Scientist: The target is primosomal replication protein N from Betaproteobacteria.

Target sequence: MNRVVLNAVLVERAALRTTPAGVAVLEMQLQHRSETVEAGVPRTLDFSVDAMAIGEAARTLAAESLGAALRVTGFLAPRSQRSKRVVVHITQVERVPGESASGIR

Starting binder: MTLKELIDEFVEAFEQNEDYGVFFRPVIKTESGYIAELFFYDVDEEELREIADSVREYLADNNYRVLSAEIYQLGSRGLSVLTFKVEKVQ

Predicted starting complex, target first:
């Protein structure tokens, strides 16, 4: 099982690209902030992560504004076999009300 | 064998000597034939051309002819796609 669910803000997005087969592709960065408890100790998490989407998820994310608050579902995969860097492959996205700092601007 | 099955077999045969991985490999039937694509991160253009030549040879041995093979750079982070236009022979 390799499944990620993450609430995040869309902070950076490349241009939507489409292959000759009609496959949409989008690369982006997400920013996550949360509070959690680990081994009884409260922690504040604040980090960015590389993400990408293919197909309909890419088209949906291309239509979102930068600063949009999102809940993304997907999986982790390395960039290449030798890389320790992982990318979130987003398969599903939905808007999360009330968390966008850009709601007015 | 279907084109998708042949592509899957090709990719599996490369697994032992590859450090880049094909992470997405769609096959789309078109009115005039097929489009098959292989998605990579961090594979340089010369290596992609060698892979494309290998795919062409493998498919030809299995009654599919590659009409064109193109390399597309799809982002600033090393994402590349090999796109094949393919027809079934016979």

Colleague: Every structure and binding outcome here is a computed prediction, not a measurement.

Scientist: Would I28T/E37A strengthen the binder's grip on the target?

Colleague: No, the predicted grip is far weaker, so the starting design remains the parent. In it, binder Glu37 on the second strand hydrogen-bonds to target Thr19 and the backbone of Ala21, while binder Ile28 on the first strand only grazes that alanine. The mutant has no reliable docking arrangement. Losing the hydrogen bonds is a plausible cause, but this pair cannot separate the two mutations.

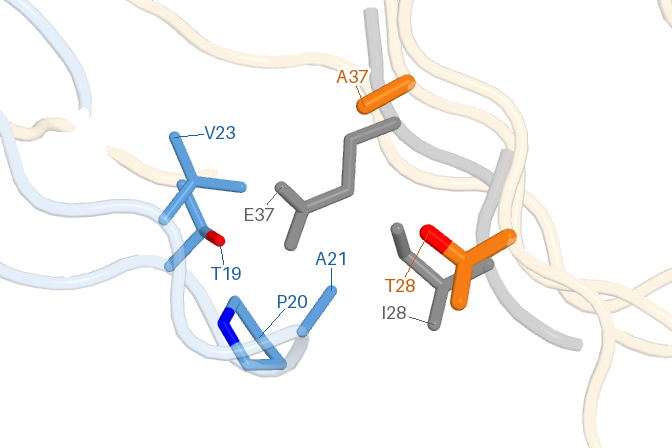
I28T/E37A near target Thr19, Pro20, Ala21 and Val23, with old side chains gray, new ones orange and target residues blue. In every panel, a dashed line is a polar contact in that particular model; a bond that most other predictions lack is treated as absent in the text.

Scientist: What happens to binding in the G21L/S76F mutant?

Colleague: It likely rises a great deal, and this becomes the parent. Both binder positions lie in loops and previously made little contact. Now Leu21 rests against target Pro78, Ser80 and Gln81, while Phe76 covers target Glu12, Arg13, Ala14, Glu27 and Met28, with a backbone hydrogen bond to Glu27. Binder Glu15, Glu18 and Asp19 also gain hydrogen bonds to the target's Ser80–Gln81 loop. The larger hydrophobic side chains probably fill unused space, though neither can be credited alone.

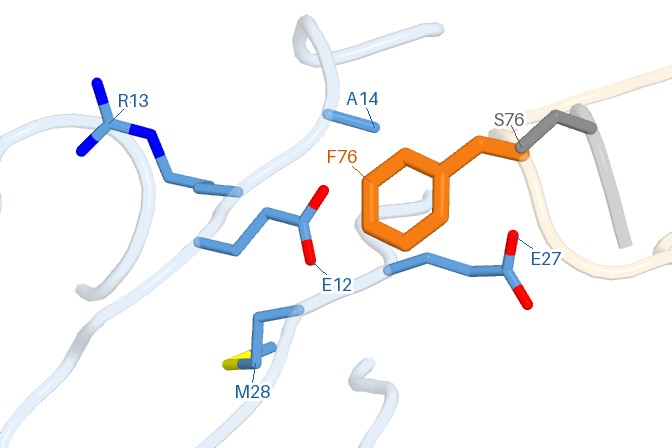
S76F beside target Glu12, Arg13, Ala14, Glu27 and Met28.

Scientist: After F23T, how well does it bind?

Colleague: Probably less well, so the parent stays. Binder Phe23 reaches from a loop to target Met52 and His89, whereas threonine only brushes His89. Binder Asp19 also loses hydrogen bonds to target Ser80 and Arg82. A short, polar side chain seems unable to span the gap that the ring fills.

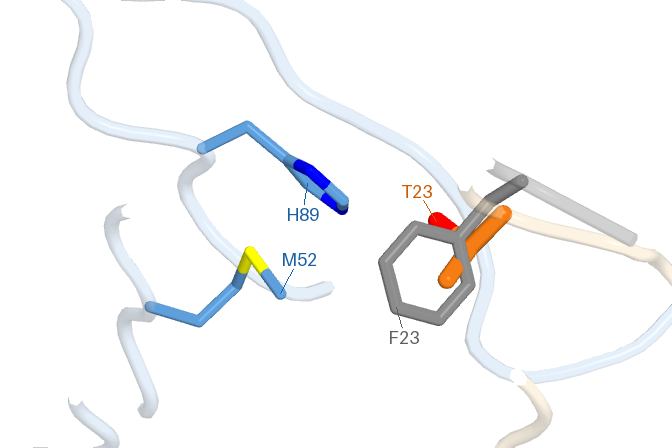
F23T with target Met52 and His89.

Scientist: Is it true that E37V/Y41E would leave binding unaffected?

Colleague: No, predicted binding drops sharply, and no convincing complex forms. Valine cannot make the side-chain hydrogen bonds of binder Glu37. On the same strand, the parent's Tyr41 hydrogen-bonds to target Glu27 and lies against Arg79 and Val87. A glutamate there gives up the ring and might repel target Glu27. Either mutation could be responsible, and neither is kept.

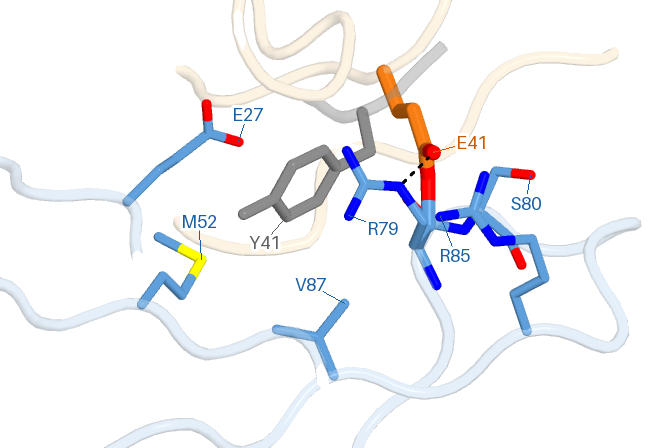
Y41E among target Glu27, Met52, Arg79 and Val87.

Scientist: Does F76V do anything to binding at all?

Colleague: Yes, it is predicted to weaken it, so the binder keeps Phe76. Valine preserves the backbone hydrogen bond to target Glu27 but loses the ring's packing across Glu12, Arg13, Ala14, Glu27 and Met28. Binder Tyr41, Leu74 and Arg77 lose contacts too. Being hydrophobic is apparently not enough here without the reach of the ring.

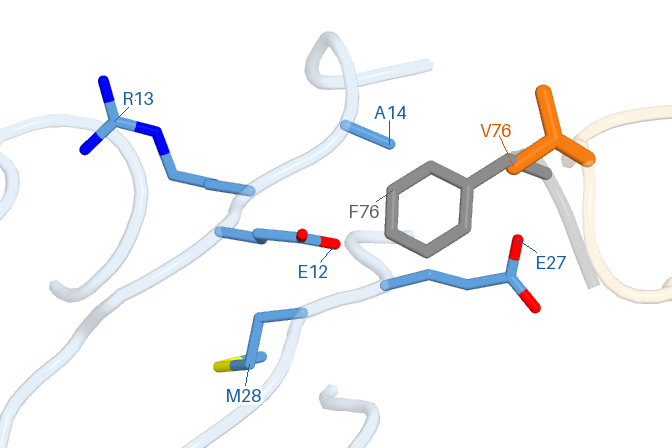
F76V facing target Glu12, Arg13, Ala14, Glu27 and Met28.

Scientist: Would E37R tighten the grip?

Colleague: No, the modelled grip is much weaker, and the parent stands. This mutation isolates binder position 37, and with arginine there the binder cannot be placed with confidence. Glutamate accepts hydrogen bonds at target Thr19 and the Ala21 backbone. Arginine is longer, positive and a hydrogen-bond donor, so it probably cannot take over that role.

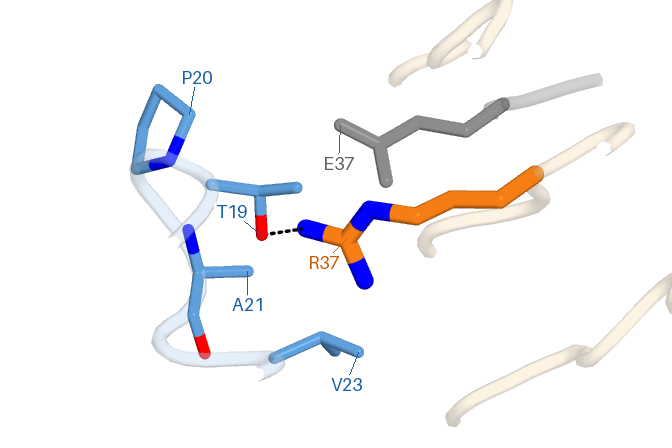
E37R near target Thr19, Pro20, Ala21 and Val23.

Scientist: What happens to binding with D42W?

Colleague: It likely falls steeply, so this mutant is dropped. Binder Asp42, in a loop, forms a salt bridge with target Arg79. Tryptophan lies against that arginine but has no charge to pair with it. A new contact between binder Val81 and target Thr19 does not make up the difference, which suggests that the charge pair matters more than added surface.

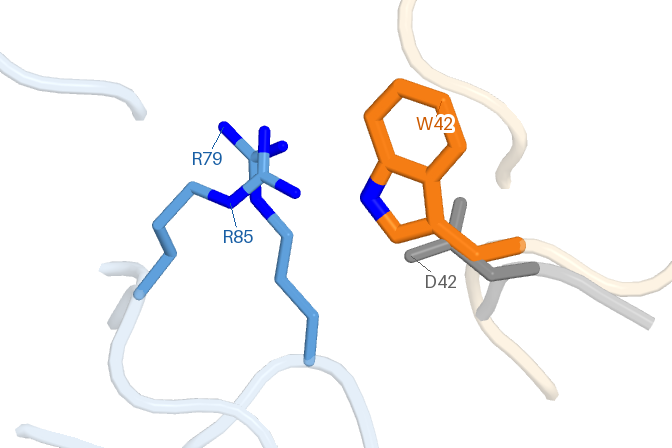
D42W with target Arg79 and Arg85.

Scientist: After L21T/E37S, how well does the binder hold on?

Colleague: Probably far less well, so the parent is unchanged. The mutant has no trustworthy bound position. Threonine offers less hydrophobic surface than binder Leu21 presents to target Pro78, Ser80 and Gln81, and serine may be too short to reproduce the hydrogen bonds of binder Glu37. The share belonging to each mutation is unknown.

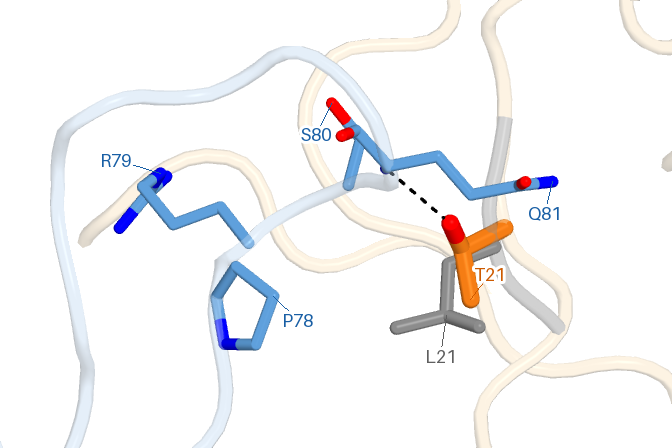
L21T beside target Pro78, Arg79, Ser80 and Gln81.

Scientist: Is it true that R77L would make no difference to binding?

Colleague: No, binding is predicted to rise, and this becomes the parent. Binder Arg77, in a loop, forms salt bridges with target Glu12 and Asp50 and a hydrogen bond to Gln29. Leucine gives those up, but nestles against target Glu27 and Asp50 and keeps the backbone hydrogen bonds to Glu27 and Arg79. Among other gains, binder Phe76 now reaches target Gln29. Charged groups are costly to take out of water, so close packing may be worth more here than the salt bridges.

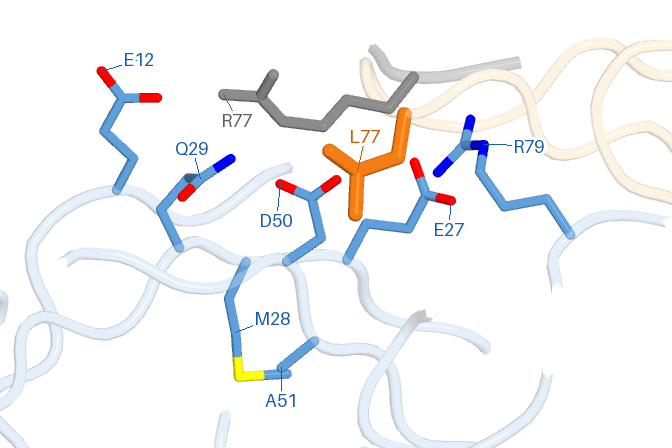
R77L among target Glu12, Glu27, Gln29, Asp50 and Arg79.

Scientist: Does F76S change binding at all?

Colleague: Yes, it greatly weakens predicted binding and is not kept. The parent's Phe76 spans target Glu12 to Ala14 and Glu27 to Gln29, while serine hardly reaches Glu27. Binder Leu77 also loses its backbone hydrogen bond to that glutamate, so the ring may help seat the whole loop.

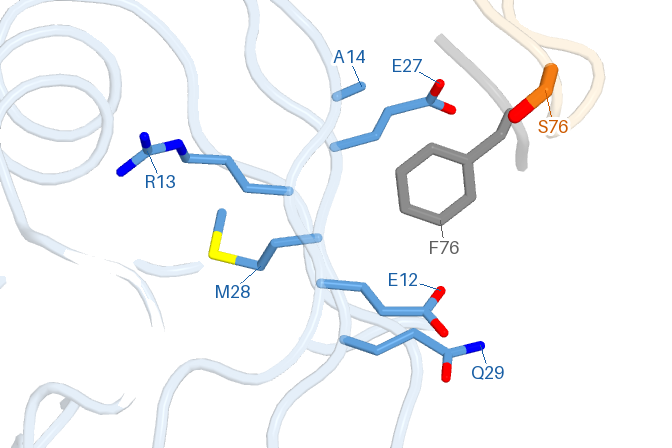
F76S facing target Glu12 to Ala14 and Glu27 to Gln29.

Scientist: Would L79A strengthen the hold on the target?

Colleague: Yes, the predicted hold is stronger, making this the new parent. Binder Leu79, on the fourth strand, presses on target Glu27, whereas alanine only skims Glu27 and Met52. The gains appear nearby. Binder Tyr41 leaves target Glu27 to contact Met52 and hydrogen-bond to His89, and binder Phe23 picks up target Ile54. Removing bulk seems to let these rings settle more favorably.

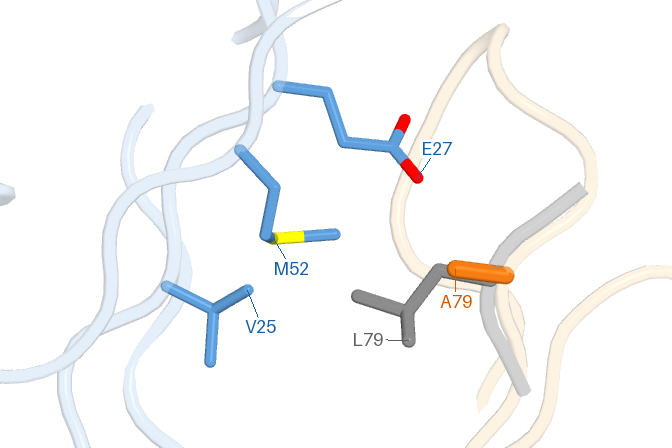
L79A with target Val25, Glu27 and Met52.

Scientist: What happens to binding with F76S in this new parent?

Colleague: It likely goes down, though less severely than in the earlier background, and the binder retains Phe76. This time serine keeps the backbone hydrogen bond to target Glu27, yet the ring's packing is still gone. That points to the side chain itself as a contributor.

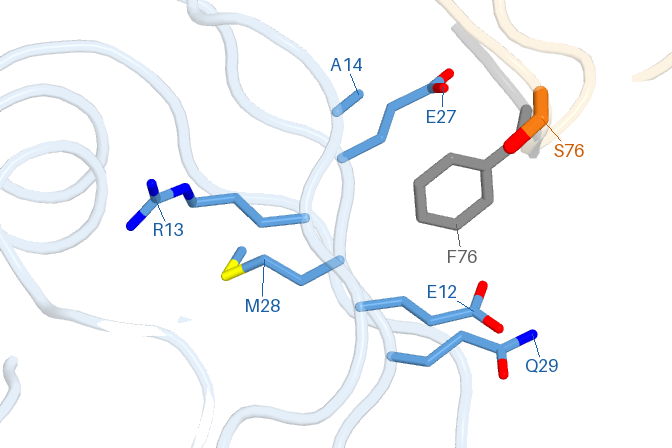
F76S beside target Glu12, Arg13, Ala14, Glu27, Met28 and Gln29.

Scientist: After A79K, how well does it bind?

Colleague: Probably much less well, so alanine stays. The binder's lysine forms a salt bridge with target Glu27 and touches Val25 and Met52. However, binder Phe23 loses target Ile54, binder Tyr41 loses target Met52, and binder Ile35 loses target Pro20. As with leucine, a long side chain here appears to make its own contacts at its neighbors' expense.

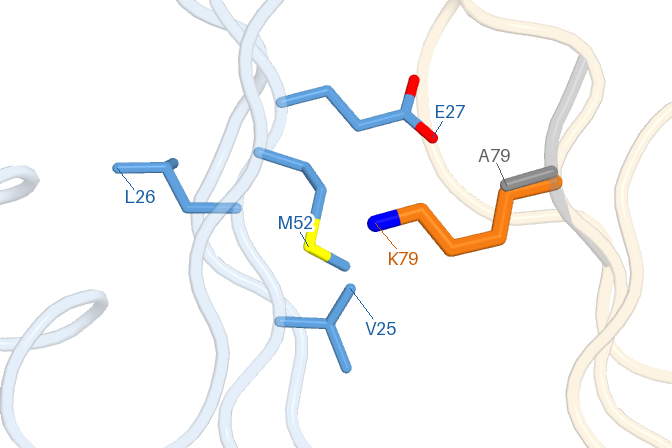
A79K near target Val25, Leu26, Glu27 and Met52.

Scientist: Is it true that E37W would leave binding as it is?

Colleague: No, a large drop is predicted, and the parent stands. Tryptophan still hydrogen-bonds to target Thr19, but its backbone partner is Pro20 instead of Ala21. Binder Glu70 and Tyr72 gain contacts, while binder Phe24 and Pro26 come away from target Val23, and binder Phe23 from target Ile54. The bulky ring probably disturbs this hydrophobic patch.

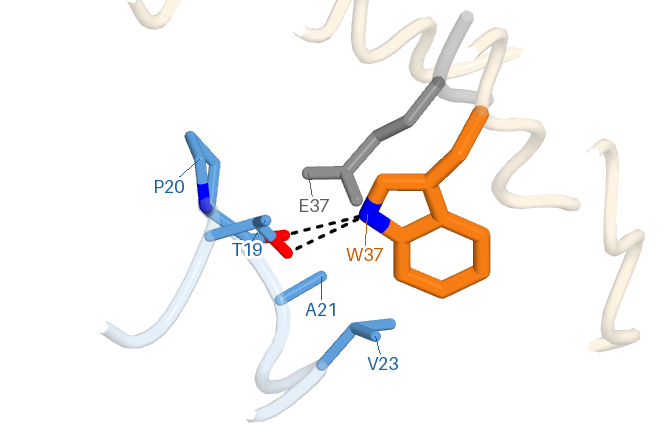
E37W with target Thr19, Pro20, Ala21 and Val23.

Scientist: Does E37R/F39L have any effect on binding?

Colleague: Yes, it is expected to weaken it severely, and neither mutation is kept. No dependable complex emerges. Binder Phe39, on the second strand, covers target Thr19, Val23 and Val25, and leucine might cover them less fully. But E37R alone is just as disruptive in an earlier parent, so this says little about F39L.

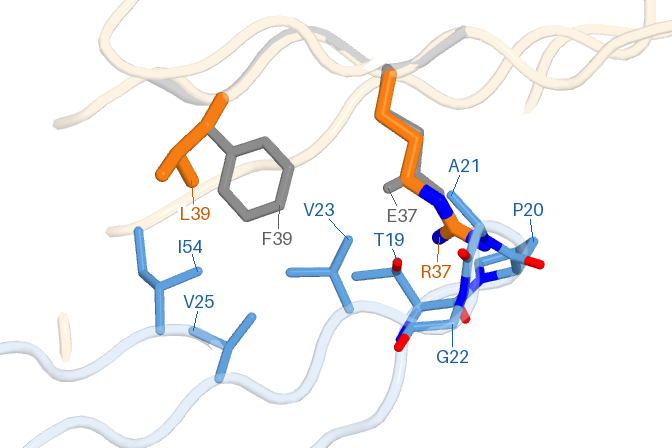
E37R/F39L laid onto the parent's pose, near target Thr19, Ala21, Val23 and Val25.

Scientist: Would E37R/L77Q improve the grip?

Colleague: No, the predicted grip is far weaker, so the parent remains. Again the mutant finds no clear place on the target. It removes both the carboxylate that binder Glu37 offers to target Thr19 and Ala21 and the leucine that rests on target Glu27 and Asp50. E37R could account for the result, leaving the effect of L77Q unresolved in this pair.

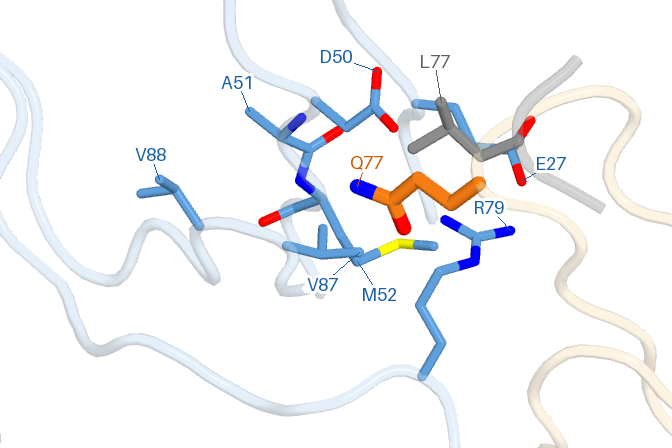
L77Q in the mutant laid onto the parent's pose, near target Glu27, Asp50 and Arg79.

Scientist: What happens to binding with L77Q alone?

Colleague: It likely decreases, so leucine is retained. Glutamine keeps leucine's contacts and adds hydrogen bonds to target Asp50 and the Met28 backbone. Yet binder Tyr41 loses its hold on target Met52 and His89. As with arginine, extra polar bonds at this position do not seem to repay their cost.

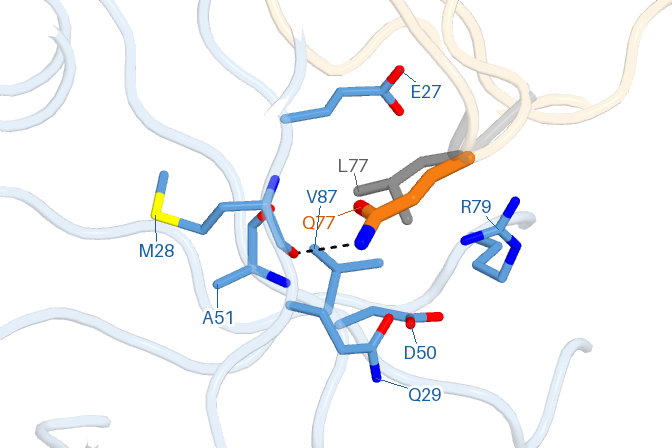
L77Q among target Glu27, Met28, Gln29, Asp50 and Arg79.

Scientist: After F23L, how well does the binder bind?

Colleague: Probably far less well, and the parent stays. Binder Phe23 sits against target Met52, Ile54 and His89, while leucine makes only glancing contact with Met52 and Pro78. Binder Tyr41 also loses its packing and hydrogen bond with target His89. Together with F23T, this suggests that the site needs a broad, flat ring.

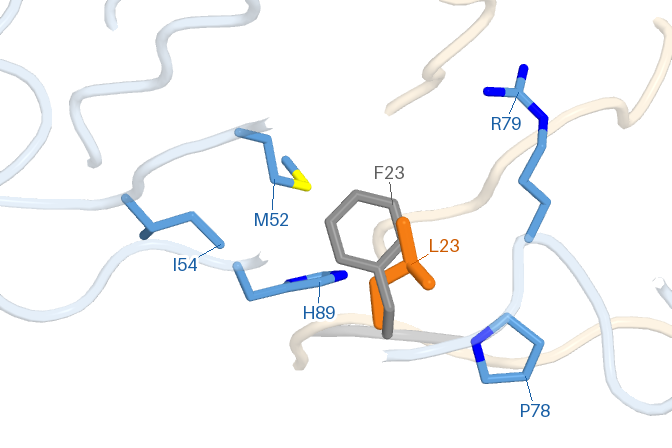
F23L near target Met52, Ile54, Pro78 and His89.

Scientist: Which design comes out best overall?

Colleague: The one carrying G21L/S76F/R77L/L79A. It is predicted to bind far better than the starting design, and its interface is modelled with confidence.

Final binder: MTLKELIDEFVEAFEQNEDYLVFFRPVIKTESGYIAELFFYDVDEEELREIADSVREYLADNNYRVLSAEIYQLGFLGASVLTFKVEKVQ

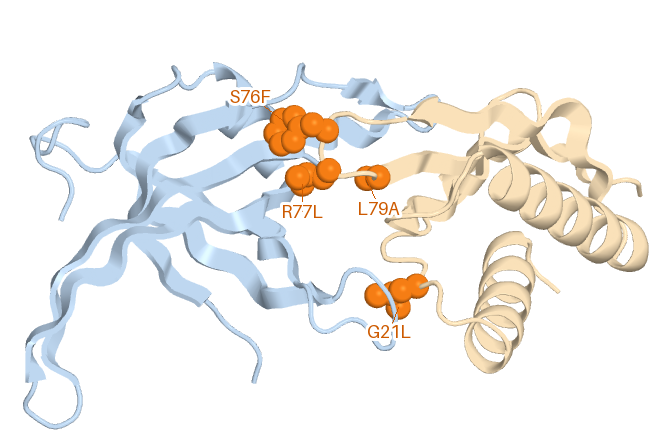
The final complex, with the target pale blue, the binder pale orange and the side chains that differ from the start as orange spheres.

Scientist: So what does this target want from a binder?

Colleague: The predictions favor aromatic rings on the target's strands: binder Phe76 across target Glu12 to Ala14 and Glu27 to Gln29, and binder Phe23 against target Met52, Ile54 and His89. They also favor two acidic anchors, binder Glu37 at target Thr19 and Ala21, and binder Asp42 at target Arg79. Leucine is preferred at binder position 77, and a small alanine at 79, which appears to leave room for neighboring rings. Binder Leu21, Phe39 and Tyr41 supply further packing, although no single mutation isolates their value.

In the binder, the predictions argue against shrinking Phe23 or Phe76, replacing Glu37 or Asp42 with bulky residues, and putting a long polar side chain at 77 or a large one at 79. An added salt bridge or hydrogen bond is not expected to help here if it unsettles the surrounding packing.